# Antibody mutations against RecX

The target is the regulatory protein RecX from Gammaproteobacteria.

Target sequence: MGMASDAEVRETAIRLLARREHSRRELAFKLDGRGFDREQVDPILDDLESRGLLSDVRFAEFFVRSRVSNGCGPLRIRAELRERGVEDGVIAGQLAEVDADWCELAAQVRRKRFGEPIPGEFKQRAKQMRFLQYRGFESEQIRAAVRGDEWD

Starting antibody Fv, numbered sequentially along each chain: VH: EVQLVESGGGVVQPGRSLRLSCAASGFTFSDSGMHWVRQAPGKGLEWVAVIWVGDNSEYYADSVKGRFTISRDNSKSTLYLQMNNLRAEDTAVYYCAREYKIRIGGKILYYYILGYWGQGTLVTVSS VL: QSVLTQPPSVSAAPGQKVTISCSGSSSNSGIDGLSWYQQLPGTAPKLLIYDNYRRPSGIPDRFSGSKSGTSATLGITGLQTGDEADYYCGTIDFDEMRQVFGGGTKLTVL

Co-folded model of the target and the binder:
């Protein structure tokens, strides 16, 4: 079969969704990578959305939980969800609904990487703060994690 | 158009000093982490040093620590590498590199991702 | 101390797919990011992939990256003779705040 039928596109999409949630953009990208034509793909994705098999909201919920469990901060999660085509309102809703204490998560991530002792010297504190910035935590969360510092 | 132009390379005897410069343009120099990376002839990449954005913290590879000093002059948009007590194993092409930046809510999330490179300057240390 | 291990060489014919592996110590997590660099003969290195799979603007999508545990893979599809180059993986060692490069992989397009 040289050219894909609508059935082939749909079967592939459903197989991908059966493995995990996808955003619409991520699923479209994977189907494009398999050579399926965009004009053929878009109506099929519309149908899958109308049937509830494809949902950016469920994808975002799954994604946030997974990234939180991997020690990822809210700035990084937001950026990654935007890249996957999730709208800002959905992102904000899911970040608000996940029951995460971001300050405590940042502290846990710091301890796992550098050990229990709070850094006392400036150079060691700067190193740990840079790491937490990379993980996507916000300034208040980072300051709380290095503890005891009342920074200007 | 980010541009990085290294200069100051040349042939020097072991034990001598040399100062490399990297003239930068096309970006706000003071907002960028800057690195030196070297490559000995026929060999792979070896990271040498970094100077951080903000607090200008400096970090060095073990092979150069105590002998090399990275610095920058933000008013001239220029990065420097002072190389003292040069050895034959320091013979390499020296690249200046700038970190790739992505800002989220005004914050930089990515560090040590070397998105922009100069064309290099050759340092040869031989008697 | 982190060490990144790459095969010294790989080869494939034009139009084929090739993969280049990069194996590290357990010091990195899946969100710490790994970069790939291409160095064409006689030129400076060029960033291809950052943060495991992200492409900077201007890098064609036939270059892809993935990571599983401490192992990462650069994939190149639709191989062209112009892809013949050395390829380096890189990551940050957060213990010492140093960049670490793999030893490099020479890709030959036959």
């Amino acid at each position: 079969m040289g050219m894909a039928s609508d059935a082939e596109v749909r079967e592939t999409a459903i197989r991908l969704l059966a493995r995990r949630e996808h955003s619409r953009r991520e699923l479209a990208f994977k189907l494009d990578g398999r050579g399926f034509d965009r004009e053929q793909v878009d109506p099929i994705l519309d149908d899958l959305e109308s049937r509830g098999l494809l949902s950016d909201v469920r994808f975002a919920e799954f994604f946030v939980r997974s990234r939180v469990s991997n020690g990822c901060g809210p700035l990084r999660i937001r950026a990654e969800l935007r890249e996957r085509g999730v709208e800002d309102g959905v992102i904000a809703g899911q970040l608000a609904e996940v029951d995460a204490d971001w300050c405590e998560l940042a502290a846990q991530v710091r301890r796992k990487r550098f050990g229990e002792p709070i850094p006392g010297e400036f150079k060691q504190r700067a190193k740990q703060m840079r790491f937490l910035q990379y993980r996507g935590f916000e300034s208040e969360q980072i300051r709380a994690a290095v503890r005891g510092d009342e920074w200007d | 158009e980010v541009q990085l132009v290294e200069s100051g390379g040349g042939v020097v005897q072991p034990g001598r000093s040399l100062r490399l410069s990297c003239a930068a343009s096309g970006f706000t120099f003071s907002d960028s982490g800057m690195h030196w990376v070297r490559q000995a002839p026929g060999k792979g990449l070896e990271w040498v040093a970094v100077i951080w954005v903000g607090d200008n913290s400096e970090y060095y590879a073990d092979s150069v620590k105590g002998r090399f000093t990275i610095s920058r002059d933000n008013s001239k948009s220029t990065l420097y590498l002072q190389m003292n007590n040069l050895r034959a194993e320091d013979t390499a092409v020296y690249y200046c590199a700038r970190e790739y930046k992505i800002r989220i809510g005004g914050k930089i999330l990515y560090y040590y991702i070397l998105g922009y490179w100069g064309q290099g300057t050759l340092v040869t240390v031989s008697s | 101390q982190s060490v990144l291990t790459q095969p010294p060489s790989v080869s494939a014919a034009p139009g084929q797919k090739v993969t280049i592996s990069c194996s590290g110590s357990s010091s990195n997590s899946g969100i710490d990011g790994l970069s790939w660099y291409q160095q064409l003969p006689g030129t400076a290195p060029k960033l291809l992939i950052y943060d495991n799979y992200r492409r900077p603007s201007g890098i064609p999508d036939r270059f892809s990256g993935s990571k599983s545990g401490t192992s990462a893979t650069l994939g190149i599809t639709g191989l062209q003779t112009g892809d013949e180059a050395d390829y380096y993986c890189g990551t940050i060692d957060f213990d010492e705040m140093r960049q670490v490069f793999g030893g490099g992989t020479k890709l030959t397009v036959l």

All structures and outcomes here are computed predictions, and binding has not been measured.

## Trial 1: heavy-chain I108L, light-chain D32V and R55V

With these mutations, the antibody is predicted to bind much more weakly than the starting design, which remains the incumbent. No reliable pose emerges. Light-chain D32, in CDR-L1, originally packs against target Y134 and forms a salt bridge with R135, while the other two residues only graze RecX. Valine cannot form that bridge, a plausible but unisolated cause.

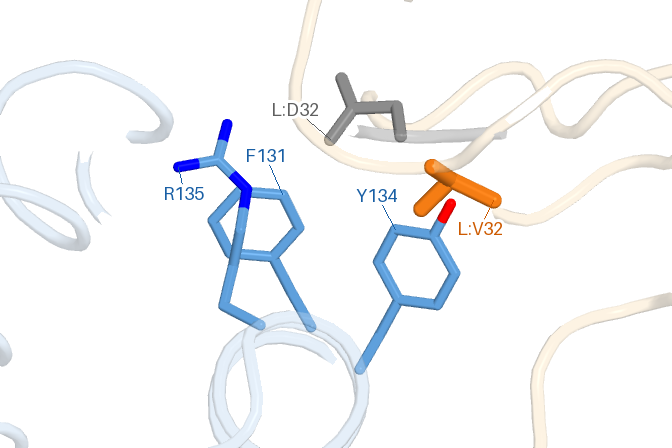
Light-chain D32V overlaid on the earlier pose near target F131, Y134 and R135, with the old side chain gray, the new one orange and target residues blue. The close-ups each come from a single predicted structure, whose polar contacts are dashed; the text goes by what most predictions agree on, which may be fewer bonds.

## Trial 2: heavy-chain L109A, light-chain S27M and R54Y

This variant is predicted to bind much more tightly and becomes the incumbent. In CDR-L2, light-chain R54Y trades a salt bridge with target E83 for glancing contact with F63 and R84. Heavy-chain residue 109 moves from target R76 to L75, and light-chain residue 27 makes no lasting contact.

The pose shifts: heavy-chain D55 gains a salt bridge with target R130 and I104 packs against R78, while hydrogen bonds to target S139 and Q133 disappear. The gain may reflect this rearrangement and cannot be assigned to one mutation.

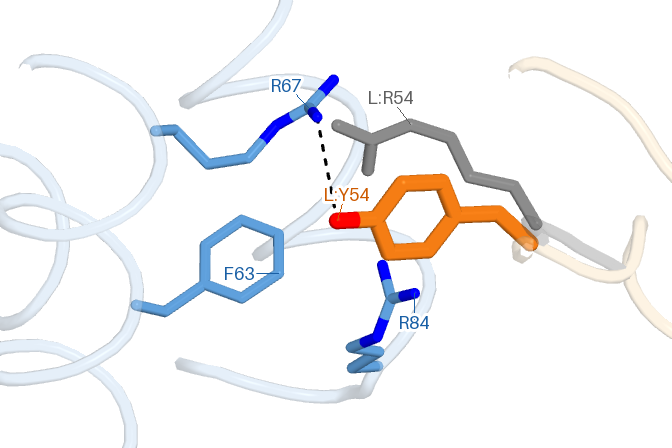
Light-chain R54Y near target F63, R67 and R84, with the old binder overlaid on the new pose.

## Trial 3: heavy-chain Y111L, light-chain D32H and I92F

Much weaker binding is predicted, and the model cannot place the antibody confidently. In the incumbent, heavy-chain Y111 rests against target R76, light-chain I92 packs on Y134, and light-chain D32 is peripheral. Removing a ring beside the arginine or crowding Y134 with phenylalanine could each disturb the fit.

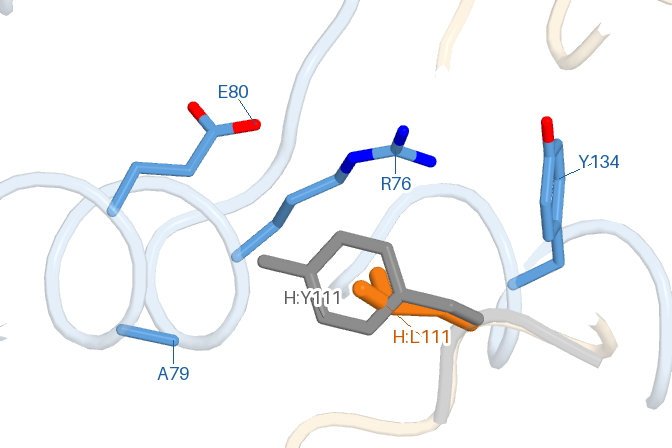
Heavy-chain Y111L near target R76, A79, E80 and Y134.

## Trial 4: heavy-chain I102R and I104V, light-chain D32F

The combination is predicted to bind far more weakly, with no dependable pose. Both CDR-H3 isoleucines lie against a target helix, I102 at A79 and I104 at R78, A79 and R82. Arginine would bring positive charge to an arginine-rich surface, and valine would cover less of it, though neither effect is separated from light-chain D32F.

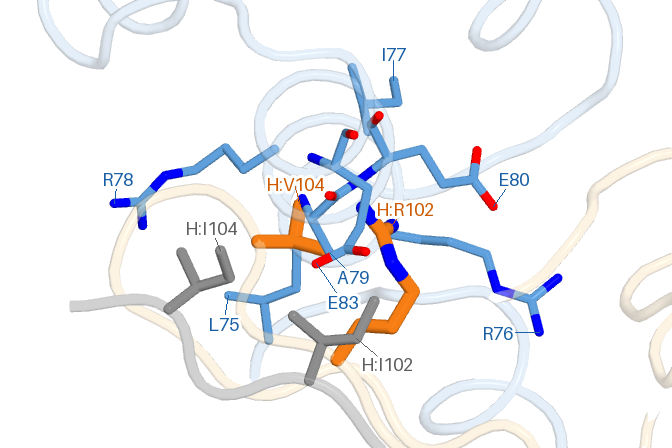
Heavy-chain I104V and I102R overlaid on the earlier pose beside target L75–E80 and E83.

## Trial 5: heavy-chain Y110P, light-chain D32L and Y54R

This variant is also expected to bind much more weakly. Heavy-chain Y110 packs against target Q133 in the incumbent, whereas both light-chain residues touch RecX only lightly. Proline removes a ring and constrains CDR-H3, but without a credible pose the cause remains open.

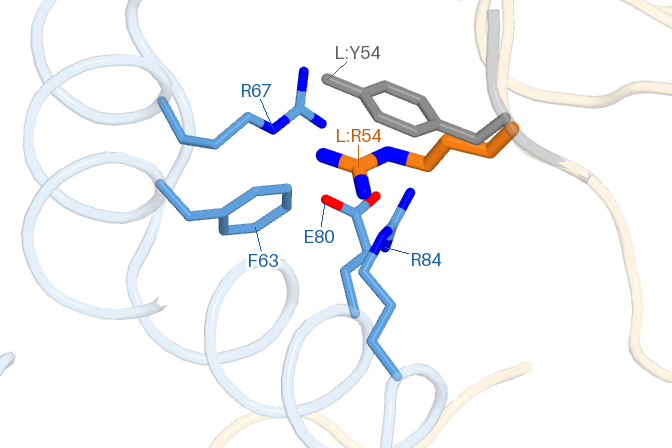
Light-chain Y54R overlaid on the earlier pose near target F63, R67, E80 and R84.

## Trial 6: light-chain S57P

Light-chain S57P is predicted to make the antibody bind much more weakly. Neither residue holds a contact with RecX from this CDR-L2 position. Heavy-chain Y112 loses its packing on target Q133, but the contacts do not explain so large an effect.

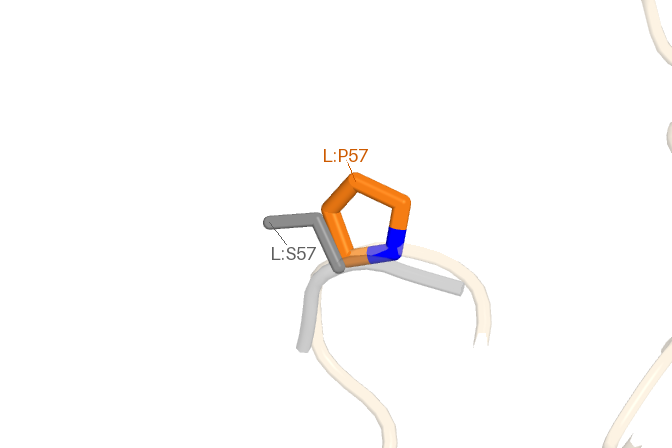
Light-chain S57P, with the old binder overlaid on the new pose and no target residue close enough to draw.

## Trial 7: heavy-chain W52Y

Heavy-chain W52Y yields a design predicted to bind more tightly, and it becomes the incumbent. Both aromatic side chains pack against target R130 from CDR-H2. The smaller ring may fit the arginine better, although the unchanged contact does not establish why.

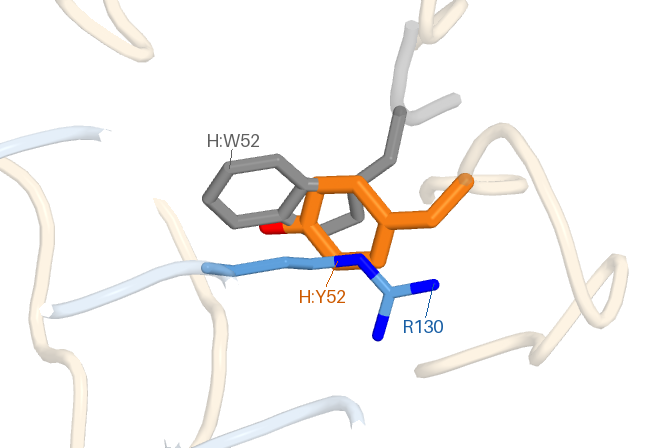
Heavy-chain W52Y beside target R130.

## Trial 8: heavy-chain Y52V, Y110R and Y111L

The triple mutant is predicted to bind far more weakly and has no reliable pose. The three tyrosines pack against target R130, Q133 and R76, respectively. Losing their broad ring surfaces together, while adding positive charge near a basic target surface, may be too disruptive.

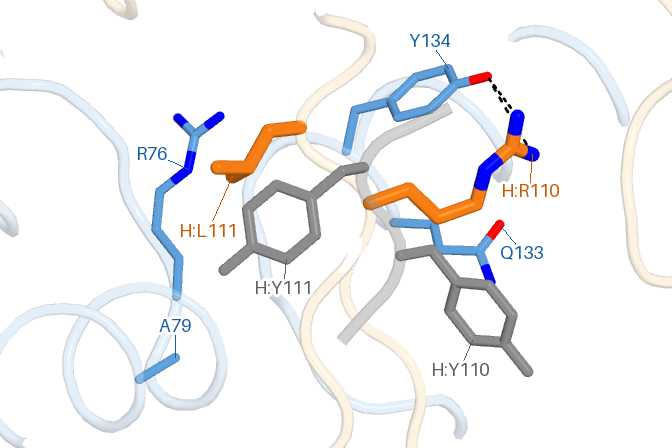
Heavy-chain Y110R and Y111L near target R76, A79, Q133 and Y134.

## Trial 9: heavy-chain Y110P

With Y110P alone, the antibody is predicted to bind much more weakly. Proline still packs against target Q133, and light-chain D51 gains a hydrogen bond to Y134, but heavy-chain I104 loses contact with R82. The constrained backbone may reposition CDR-H3 unfavorably in this sequence background.

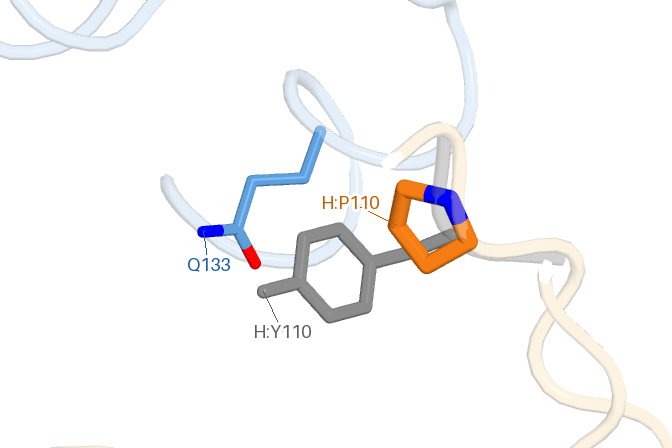
Heavy-chain Y110P beside target Q133.

## Trial 10: heavy-chain A109L, light-chain I31Y and Y54R

This variant is predicted to bind about as tightly as the incumbent, which is retained. Heavy-chain L109 reaches target R76, where alanine only brushed L75. Light-chain residue 31 leaves target N70 and C72 for V109, K112, R113 and F131, staying against R135.

Light-chain Y54 by now packs on target E80 and E83 and hydrogen-bonds to R84. Arginine instead forms a salt bridge with E83 but sits near the like charge of R84. Gains and losses may cancel.

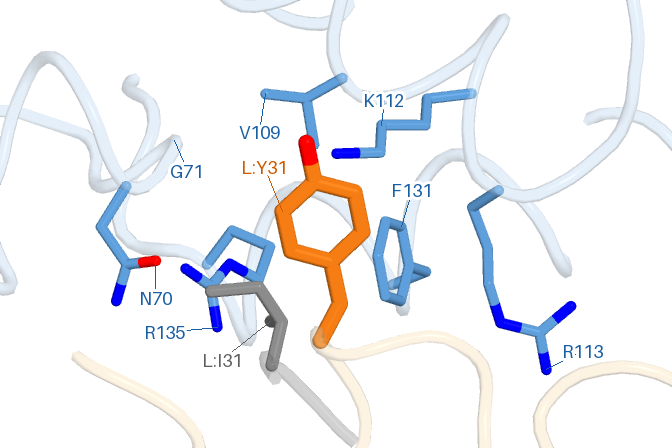
Light-chain I31Y near target N70, G71, V109, K112, R113, F131 and R135, with the old binder overlaid on the new pose.

## Trial 11: heavy-chain Y52W and A109L, light-chain Y54R

Together these reversions are predicted to bind much more weakly. Heavy-chain W52 touches target K127 as well as R130, and L109 packs on L75. Light-chain R54 pairs with target E80 and E83 but again lies near R84. Meanwhile, CDR-H3 loses packing against target R82, Q133 and E138, which may outweigh the added salt bridges. The result is consistent with trial 7's preference for tyrosine.

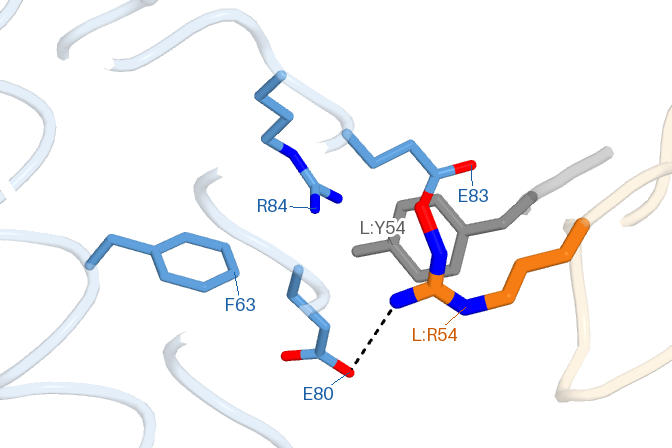
Light-chain Y54R near target F63, E80, E83 and R84.

## Trial 12: heavy-chain K107G and G115A, light-chain Y54R

The model predicts that this variant binds more weakly. Heavy-chain K107 packs against target L75 and forms a salt bridge with E138, whereas glycine keeps only a marginal contact with L75. Heavy-chain residue 115 stays off the interface. Light-chain R54 again pairs with both target glutamates while approaching R84, apparently without compensating for the lost lysine.

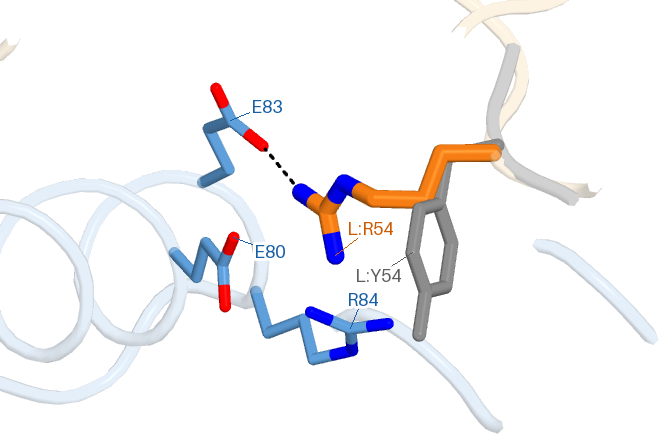
Light-chain Y54R near target E80, E83 and R84, with the old binder overlaid on the new pose.

## Trial 13: heavy-chain R103G, light-chain G33D and D51N

These mutations give a variant predicted to bind far more weakly. Light-chain G33D loses a backbone hydrogen bond to target Y134. Light-chain D51N relieves a like-charge approach to target E80 but reduces the R76 salt bridge to a hydrogen bond. Heavy-chain R103G removes only a faint contact with target R82. The pose shifts, and heavy-chain Y59 and Y112 lose contacts, suggesting that the light-chain interactions help orient the whole antibody.

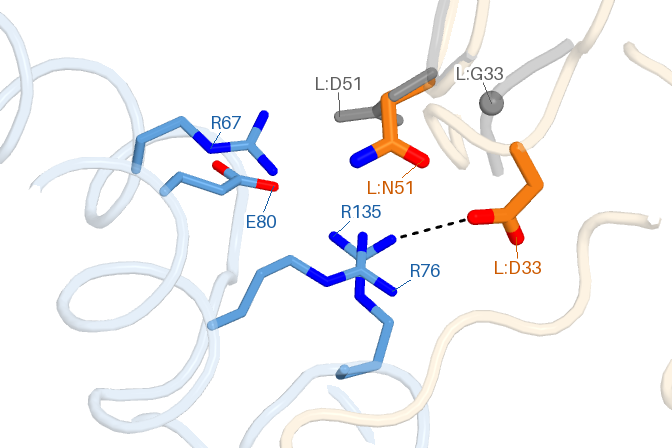
Light-chain D51N and G33D near target R67, R76, E80 and R135, with the old binder overlaid on the new pose.

## Trial 14: heavy-chain A109L and Y110P, light-chain I31E

This combination is predicted to bind more tightly and replaces the incumbent. Light-chain E31 gives up isoleucine's contacts with target N70, C72, Y134 and R135 to form a salt bridge with R113 and pack on F131. Heavy-chain L109 packs against target R76 as Y111 leaves it, and P110 keeps the Q133 contact. Because Y110P alone is unfavorable, the accompanying mutations appear to offset or accommodate it, though their contributions are not separated.

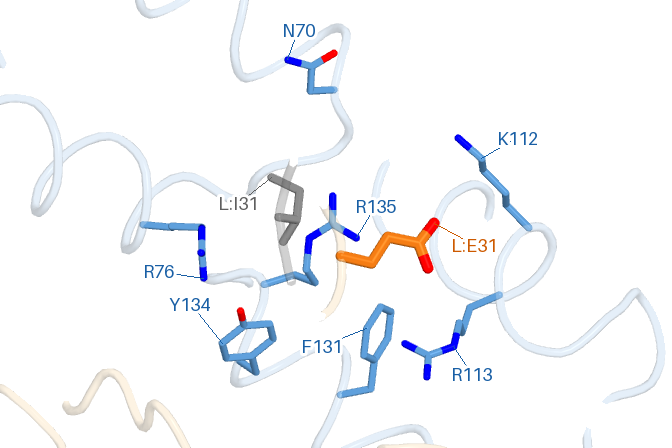
Light-chain I31E near target N70, R76, K112, R113, F131, Y134 and R135.

## Trial 15: heavy-chain S57L

Predicted binding is neither tighter nor weaker with S57L, so the incumbent stays. Leucine keeps the contact with target K123 and adds F122 but cannot form serine's hydrogen bond to R130. Heavy-chain Y59 gains a hydrogen bond to that arginine, while D55 loses its salt bridge to it. CDR-H2 appears to make an even exchange.

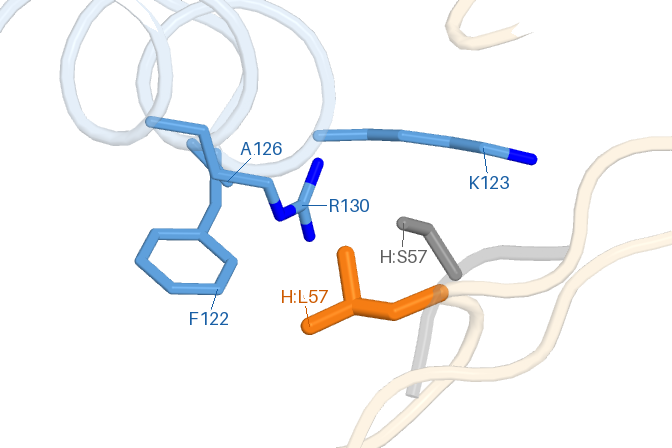
Heavy-chain S57L near target F122, K123, A126 and R130.

## The resulting design and what RecX favors

The best design, from trial 14, is predicted to bind much more tightly than the start, with a confidently modelled interface. It carries heavy-chain W52Y and Y110P and light-chain S27M, I31E and R54Y.

Final sequence: VH: EVQLVESGGGVVQPGRSLRLSCAASGFTFSDSGMHWVRQAPGKGLEWVAVIYVGDNSEYYADSVKGRFTISRDNSKSTLYLQMNNLRAEDTAVYYCAREYKIRIGGKILPYYILGYWGQGTLVTVSS VL: QSVLTQPPSVSAAPGQKVTISCSGSSMNSGEDGLSWYQQLPGTAPKLLIYDNYYRPSGIPDRFSGSKSGTSATLGITGLQTGDEADYYCGTIDFDEMRQVFGGGTKLTVL

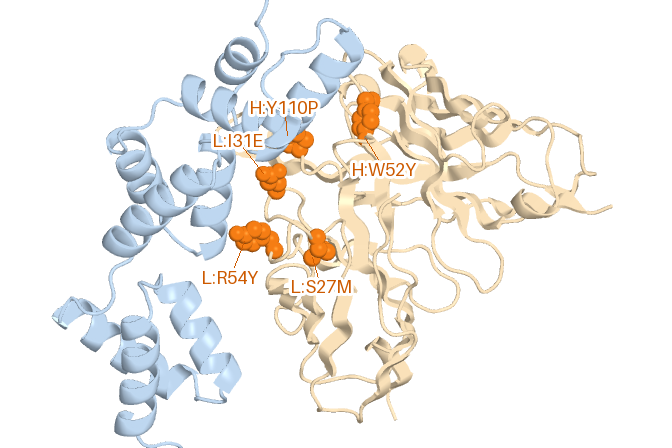
The final complex, with RecX pale blue, the antibody pale orange and side chains that differ from the start as orange spheres.

The predictions favor acidic side chains facing RecX's arginines: heavy-chain D55 at target R130, light-chain D51 at R76, and light-chain E31, D32 and D95 at R113. Tyrosine suits heavy-chain position 52, the only gain isolated to one mutation, and light-chain position 54, where the target presents both charges.

The favored design covers target L75–R82 with hydrophobic heavy-chain I104 and L109, and pairs heavy-chain K107 with target E138. Around target Y134, it uses the rings of heavy-chain Y112 and light-chain F94 and the backbone of light-chain G33.

The predictions argue against light-chain S57P, heavy-chain Y110P on its own, and removing several packing side chains at once. Replacing light-chain D32 or heavy-chain Y111 also accompanies large predicted losses, though always alongside other mutations.